How does a small protein grip a surface that is part oil and part salt? This site on EspC, an excreted virulence factor of the type VII (ESX) secretion system from Amycolatopsis, is mostly helical and mixes nonpolar and aromatic side chains with charged ones. A binder has to cover the first kind without cutting the second off from water or a partner.

The target sequence: MSDYEVVLSGMVEAGRAAQRVADVFRSLDFAGAVPDGDLGLPGARAVDRLAAVKRGWTGKEKPLVDGFTDYAGRLAQAVAFYRSHEEAAERELRRFEPPRGLN

The starting binder, a 94-residue minibinder: SLKKQVFMAALKKAINLIDSAIDEIEEAFKMPKEERKEMYKAFKGLKKQLKKLVNKLKKLIKSDDPEIQKLIKKMVSAFDDLVKLLEKFEKTVN

Structure prediction before any mutation:
Amino acid sequence: MSDYEVVLSGMVEAGRAAQRVADVFRSLDFAGAVPDGDLGLPGARAVDRLAAVKRGWTGKEKPLVDGFTDYAGRLAQAVAFYRSHEEAAERELRRFEPPRGLN
Amino acid sequence: SLKKQVFMAALKKAINLIDSAIDEIEEAFKMPKEERKEMYKAFKGLKKQLKKLVNKLKKLIKSDDPEIQKLIKKMVSAFDDLVKLLEKFEKTVN
């Protein structure tokens, strides 16, 4: 396998891995798994700790999913571009051979 | 590459998010037993979800890039550490 083909194969595999990670995170709801409320223990530190955990994760899961998904999409686009560009460049090289330098 | 750096940044953010949750649980060990017991009841569902996550992510550790592989392993380790910490917390309240 050529170095070029090794790079493209690696990009395909990295994109698939990124999409699988995005899918795993999309199936989770960390903030929703942490309940609201006082737990029947008014003034307990446990209430404050639960609120801190919930606040820390609220709104953070979607940007992570979007980041992994965006990366996978960008890799897929790059692979398609390089494959199309390689085919076009190969056709152009067959039509035109550069002149040799003059010394 | 720039595309690789985007993926690595997302992995690092996930690690940091989990580490902050670990810090909160470690502080929770200082609470009286009754409060720890109630907090564990609230986290029981989270522990179950995290165990499923760790199992799925361990099956996804297959990258030829050593930097990406290292970060995936760090992310999986961070999630596993949180699961183990929640299990330790559970034992303090029976």
């Amino acid at each position: 396998m050529s170095d070029y083909e090794v790079v493209l194969s690696g990009m395909v595999e990295a994109g698939r891995a990124a999409q699988r990670v995005a899918d795993v995170f999309r199936s989770l709801d960390f903030a929703g798994a942490v309940p609201d409320g006082d737990l029947g223990l008014p003034g307990a530190r446990a209430v404050d700790r639960l609120a801190a955990v919930k606040r820390g994760w609220t709104g953070k899961e979607k940007p992570l999913v979007d980041g992994f998904t965006d990366y996978a999409g960008r890799l897929a686009q790059a692979v398609a571009f390089y494959r199309s560009h390689e085919e076009a460049a190969e056709r152009e090289l067959r039509r035109f051979e550069p002149p040799r330098g003059l010394n | 590459s720039l595309k690789k750096q985007v993926f690595m940044a997302a992995l690092k953010k996930a690690i940091n998010l989990i580490d902050s949750a670990i810090d909160e649980i470690e502080e929770a060990f200082k609470m009286p037993k009754e409060e720890r017991k109630e907090m564990y009841k609230a986290f029981k569902g989270l522990k179950k979800q995290l165990k499923k996550l760790v199992n799925k992510l361990k099956k996804l550790i297959k990258s030829d890039d050593p930097e990406i592989q290292k970060l995936i392993k760090k992310m999986v380790s961070a999630f596993d550490d949180l699961v183990k910490l929640l299990e330790k917390f559970e034992k303090t309240v029976n």

All structures and outcomes here come from computation, and none is a measurement. The starting design has no reliably predicted position on the target. Each variant is built on, and compared with, the best design so far.

## Variant 1: K3E and I68Y

K3E reverses a charge near the binder's N-terminus, I68Y puts an aromatic ring in its third helix, and the pair is predicted to be harmful. Neither design settles on the target, so there are no dependable contacts to explain the result.

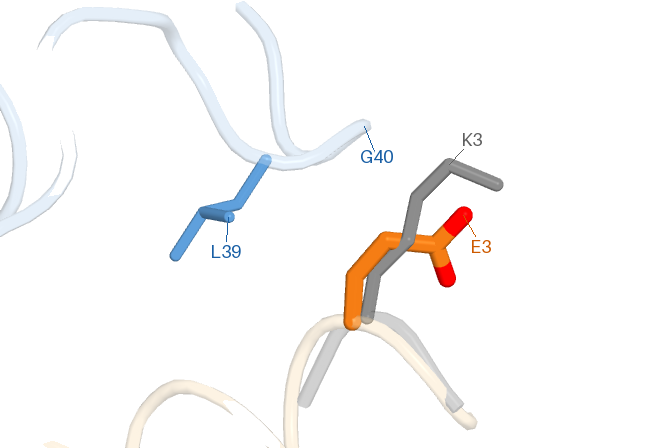
K3E near target L39 and G40, with the old binder laid onto the new pose; in close-ups the old side chain is gray, the new one orange and target residues blue. The close-ups each come from a single predicted structure, whose polar contacts are dashed; the description keeps to bonds found in a majority of the models.

## Variant 2: E27Q

With E27Q in the binder's first helix, predicted affinity falls. Glutamine keeps roughly the shape of glutamate without its charge, but the binder's placement stays uncertain and the cause is unclear.

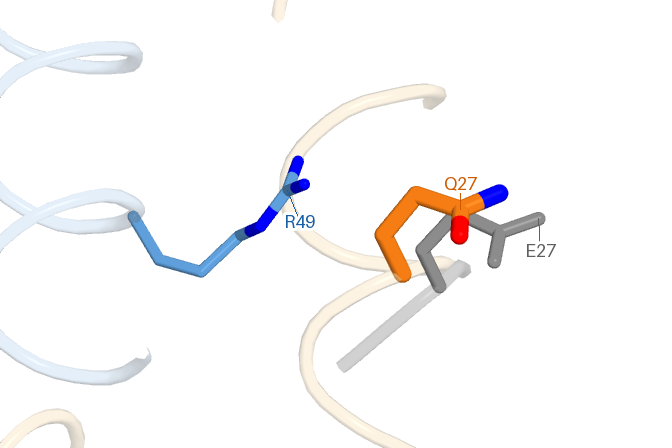
E27Q with target R49.

## Variant 3: E27M and L53Y

Combining E27M in the first helix with L53Y in the second is predicted to be damaging. A flexible nonpolar chain and a large ring both offer surface to bury, yet no clear interface forms.

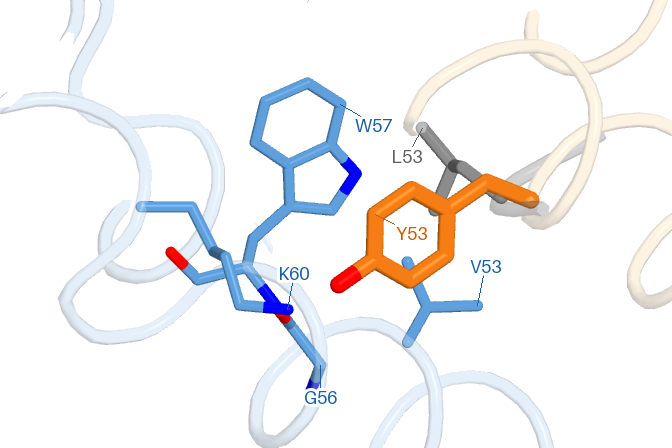
L53Y with target V53, G56, W57 and K60, the old binder laid onto the new pose.

## Variant 4: A42V

A42V adds a little bulk to the second helix and is predicted to be harmful. Valine favors helices less than alanine does, which may contribute, though the model is too uncertain to tell.

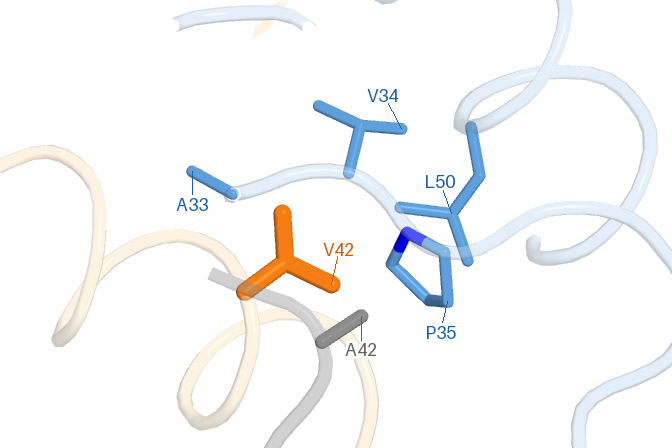
A42V with target A33, V34, P35 and L50.

## Variant 5: A42M and L53T

When A42M and L53T go into the second helix together, predicted affinity drops. One position gains nonpolar surface and the other loses it. The binder remains unsettled, and neither edit can be singled out.

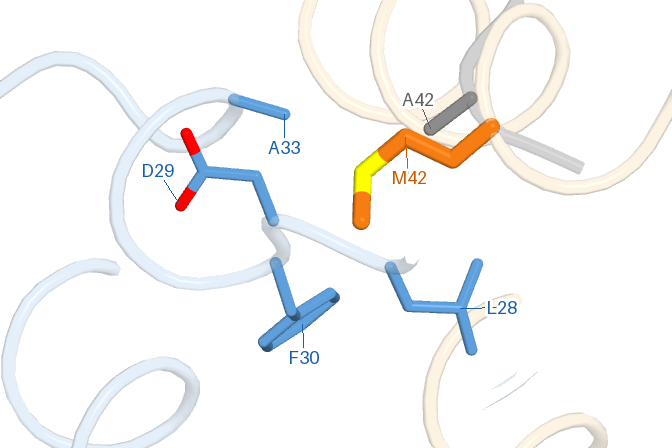
A42M with target L28, D29, F30 and A33, the old binder laid onto the new pose.

## Variant 6: L17V and E24F

The first-helix edits L17V and E24F are predicted to be damaging as a pair. Shortening a leucine and trading an acid for a ring still yields no trustworthy contacts.

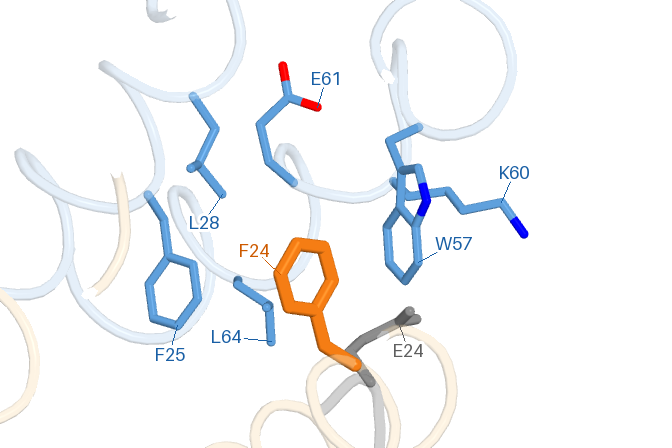
E24F with target F25, L28, W57 and K60, the old binder laid onto the new pose.

## Variant 7: K56D

K56D turns a positive charge in the second helix negative, and predicted affinity falls. Aspartate is a poor helix former, but without a credible binding arrangement that explanation is a guess.

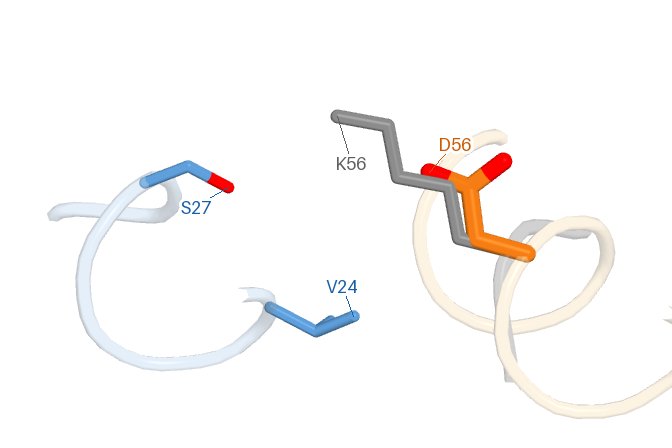
K56D with target V24 and S27.

## Variant 8: E27A

Trimming the binder's glutamate with E27A is predicted to be harmful. Glutamine and alanine have now each fared worse here on their own, which hints that the charge is useful, although no reliable contact shows why.

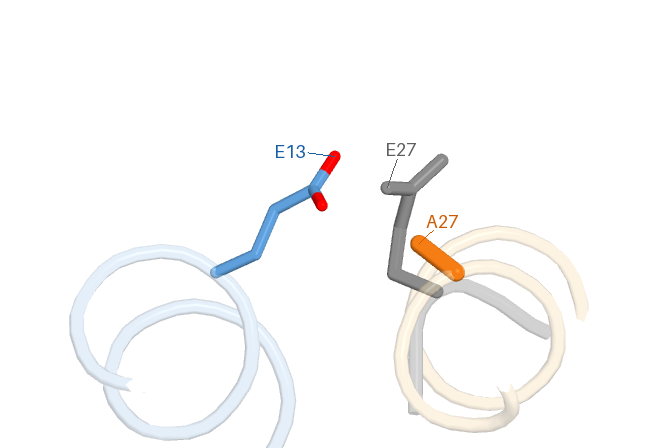
E27A with target E13, the old binder laid onto the new pose.

## Variant 9: L60D

L60D, late in the second helix, is predicted to be damaging. It replaces a nonpolar side chain with a short acid, and the binder's location stays unresolved. The starting design is still the best so far.

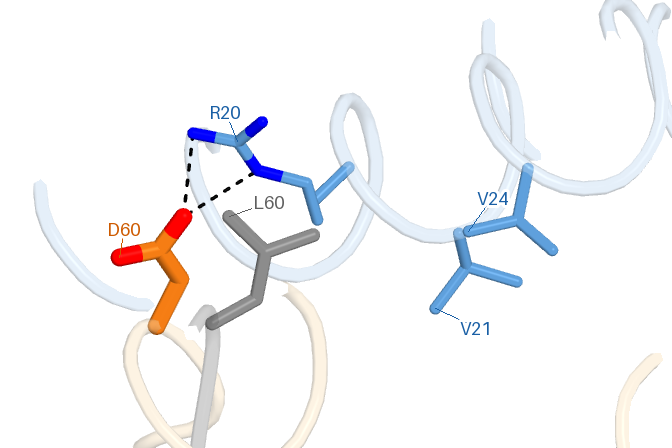
L60D with target R20, V21 and V24.

## Variant 10: A10L

With A10L in the first helix, predicted affinity rises sharply. The binder now takes up a well-defined position, with its new leucine against target G67, F68 and Y71.

Glycine has no side chain, so G67 leaves a hollow beside two aromatic rings. Leucine can plausibly fill it where alanine falls short, anchoring the helix. A10L is carried forward.

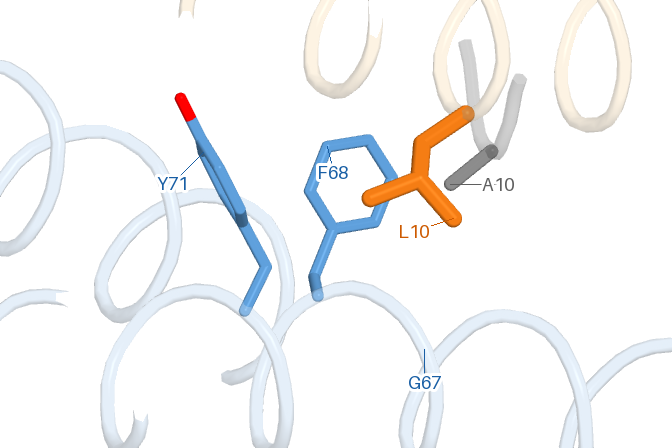
A10L with target G67, F68 and Y71.

## Variant 11: L10R and L17W

L10R together with L17W is predicted to be very damaging. Binder L10 had been sitting against target G67, F68 and Y71, and binder L17 against target W57 and K60. After the edits, the binder has no clear placement.

Arginine brings a charge into a nonpolar patch, and tryptophan may be too large for the space at 17. Either could be responsible, and both are dropped.

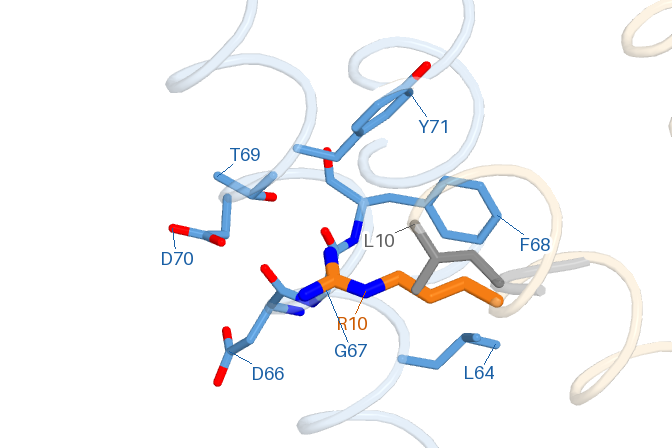
L10R with target L64, G67, F68 and Y71, the variant laid onto the earlier design's pose.

## Variant 12: L17A and E27R

Pairing L17A with E27R makes predicted affinity fall steeply. In the best design so far, binder L17 touches target W57 and K60, while binder E27 forms a salt bridge with target R49. The variant loses that defined arrangement.

Alanine probably leaves a gap beside the tryptophan, and arginine would face a like charge. The two effects cannot be separated, and neither edit is kept.

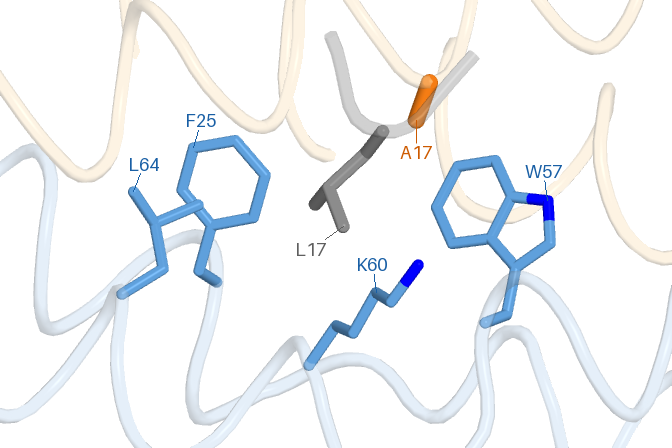
L17A with target F25, W57, K60 and L64, the variant laid onto the earlier design's pose.

## Variant 13: L53M and D64K

L53M in the second helix and D64K in the following loop are predicted to be highly advantageous. Binder L53 lay against target F25, L28 and F30, whereas methionine meets V24 and L28. Binder D64 sat close to the like-charged target E13. Lysine rests against that glutamate, presumably relieving the repulsion, though no salt bridge is modelled.

Elsewhere, binder L2 gains a backbone hydrogen bond to target Y71 and contacts with R74 and L75, while binder L60 stops nestling against target R20. The charge reversal offers the simpler explanation, but neither edit is tested alone. Both are carried forward.

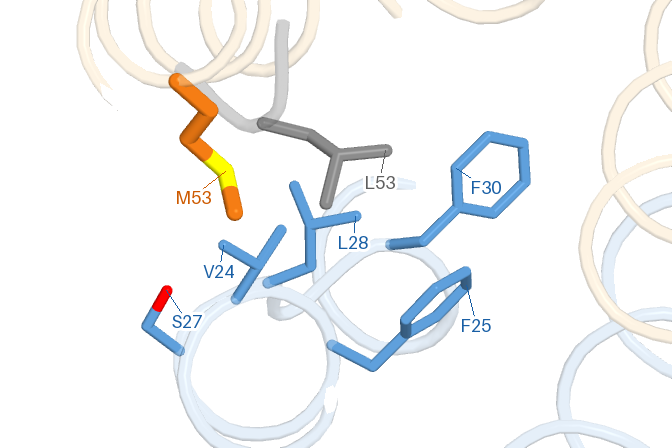
L53M with target V24, F25, L28 and F30.

## Variant 14: Q49E and M53L

Introducing Q49E while restoring leucine with M53L is predicted to be very harmful. The binder adopts a different pose. Its residue 49 moves from target L28 to R20, V21 and V24, and its residue 53 leaves target V24 and L28 for A14, A17, A18, F68 and Y71.

The second helix thus lands on surface that the first helix had covered. This pair alone cannot show which edit drives the move, and neither is kept.

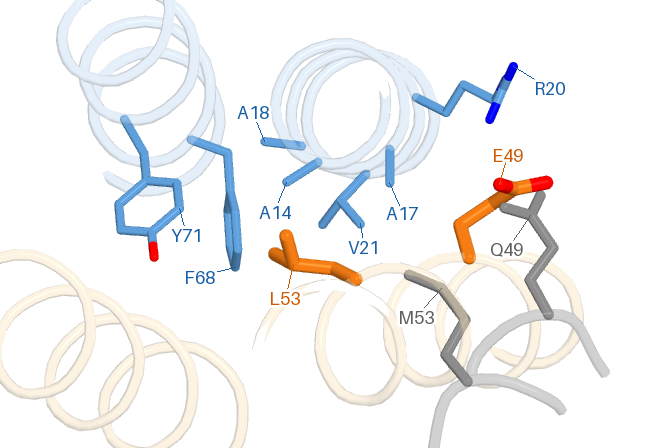
M53L and Q49E with target A17, R20, V21, F68 and Y71, the old binder laid onto the new pose.

## Variant 15: Q49E

With Q49E alone, predicted affinity falls a long way. The pose changes again, and binder residue 49 trades target L28 for R20.

This edit is therefore enough to upset the interface, leaving the effect of M53L unknown. A neutral amide can probably lie beside a leucine at less cost than a carboxylate, which needs water or a positive partner. Q49 stays.

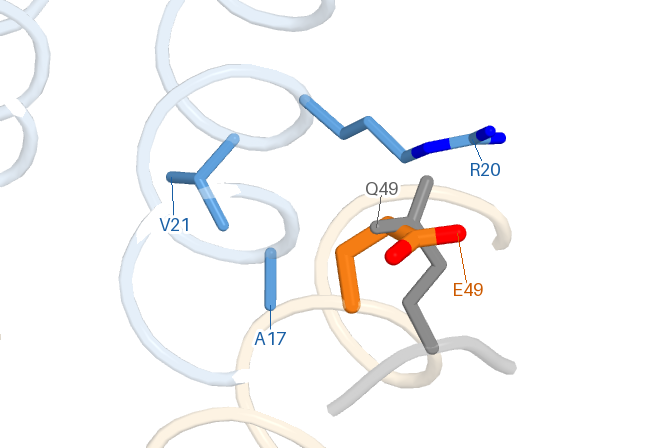
Q49E with target A17, R20 and V21, the old binder laid onto the new pose.

## Variant 16: L10A

The reversion L10A is predicted to be severely damaging. Leucine was in contact with target G67 and F68, and with alanine the binder no longer finds a definite position. Even with M53 and K64 present, the interface seems to depend on filling this hollow, so L10 is retained.

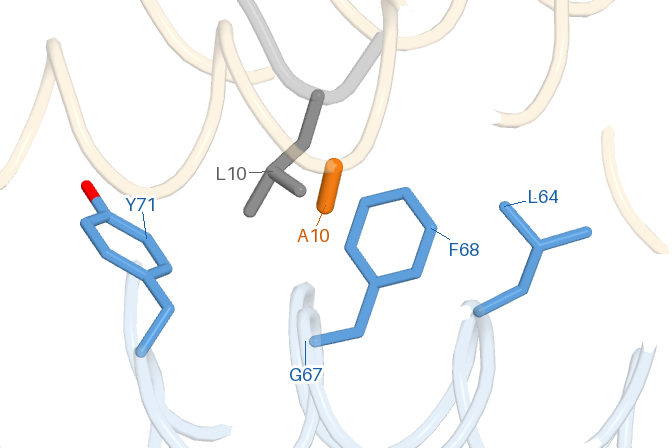
L10A with target L64, G67, F68 and Y71.

## Variant 17: A21L

A21L enlarges a side chain in the first helix, and predicted affinity drops sharply. Both alanine and leucine touch target W57. Binder Q49 and L50 pick up target F30, and binder K56 picks up target V24, but binder L2 loses its hydrogen bond to Y71 and its contacts with R74 and L75.

Alanine may already fill the room beside the tryptophan, so that leucine levers the binder out of its fit. The edit is discarded.

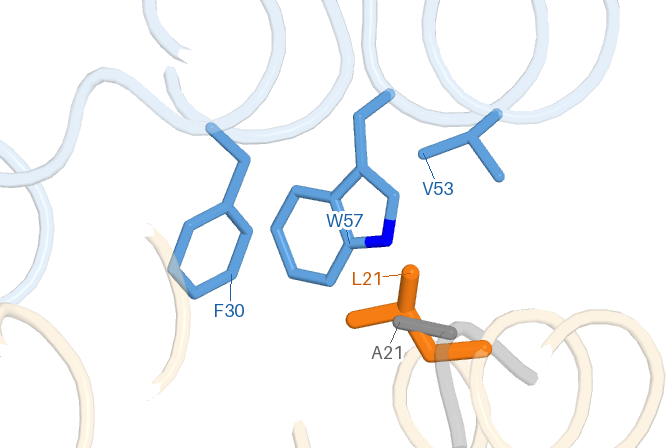
A21L with target F30, V53 and W57.

## Variant 18: K13I

K13I, also in the first helix, is predicted to be strongly harmful. Lysine only grazed target L64, while isoleucine sits against both P63 and L64. The pose shifts, bringing binder Q49 and L50 to target F30 and binder M53 to target F25, and binder L2 again lets go of Y71, R74 and L75.

The added nonpolar contact apparently does not repay what the shift costs. K13 stays.

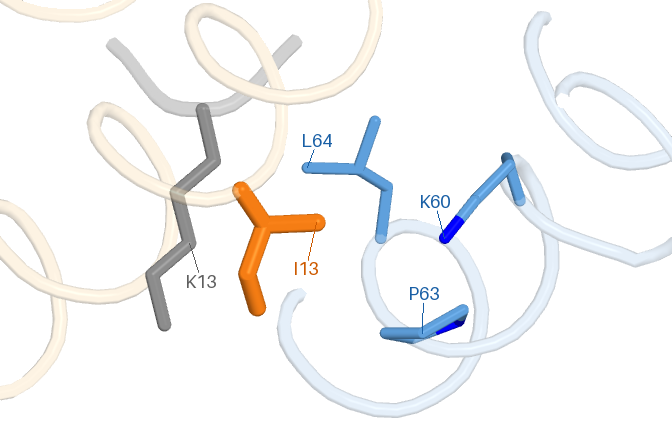
K13I with target K60, P63 and L64.

## Variant 19: L11F and E27Q

With L11F and E27Q together, predicted affinity falls markedly. Binder residue 11 still touches target F68, and binder residue 27 still touches target R49. Binder L60 gains target R20 and binder I68 gains target A14, but L2 once more loses its hold on Y71, R74 and L75.

The larger ring may nudge the helix, or the neutral amide may weaken attraction to the arginine. The contacts do not decide between these, and both edits are dropped.

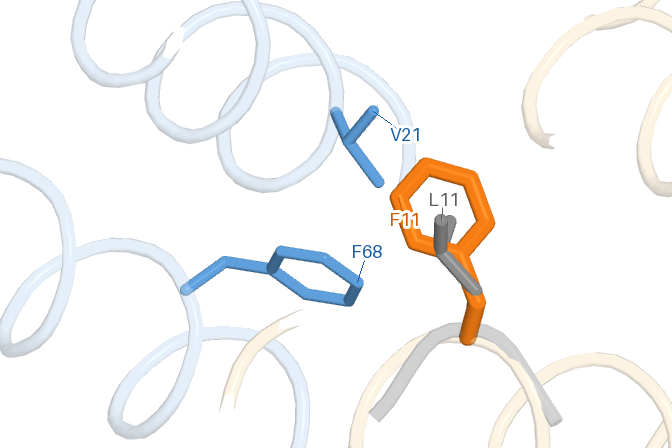
L11F with target V21 and F68.

## The best design

Variant 13 is the best overall. It carries A10L, L53M and D64K, has a confidently modelled interface, and is predicted to bind far more strongly than the start.

Its sequence: SLKKQVFMALLKKAINLIDSAIDEIEEAFKMPKEERKEMYKAFKGLKKQLKKMVNKLKKLIKSKDPEIQKLIKKMVSAFDDLVKLLEKFEKTVN

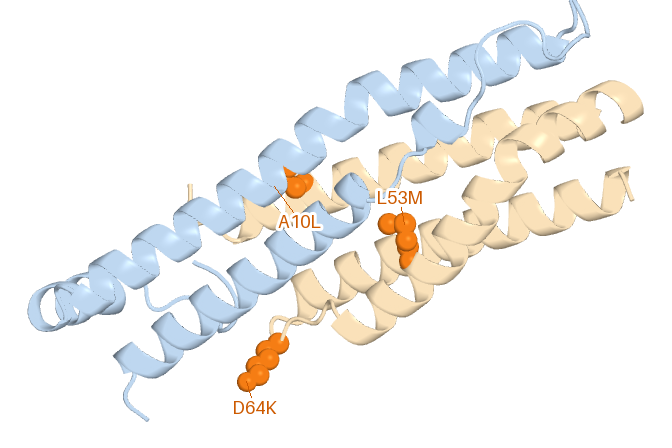
The final complex, with the target pale blue, the binder pale orange and side chains that differ from the start as orange spheres.

## What this target wants

The predictions favor a long nonpolar face with suitable charges at its edges. The clearest requirement is leucine at binder position 10, against target G67 and F68, where alanine appears too small. Around it, binder V6, F7, L11 and A14 cover the patch formed by target F68 and Y71. Binder L17, I18 and A21 meet target W57, with the small alanine preferred to leucine at 21. Binder L2 reaches target Y71, R74 and L75, and several much poorer variants lose that hold.

The second helix continues the nonpolar face, with binder M39, F43 and L46 against target L50, V34 and F30, and binder L50, M53 and L57 over target L28 and V24. Binder M75 and F79 add cover for target F25 from the third helix. Most of these positions were never varied, so their roles rest on the modelled structure.

At the edges, the favored design has lysine at 64 beside target E13, neutral glutamine at 49 beside target L28, and glutamates at 24 and 27 by target R49, with E24 making the salt bridge. The predictions argue against an acid at 49 and, less directly, against placing like charges face to face. They also discourage adding nonpolar surface indiscriminately: leucine at 21 and isoleucine at 13 each bring new contacts, yet predicted affinity falls sharply with both.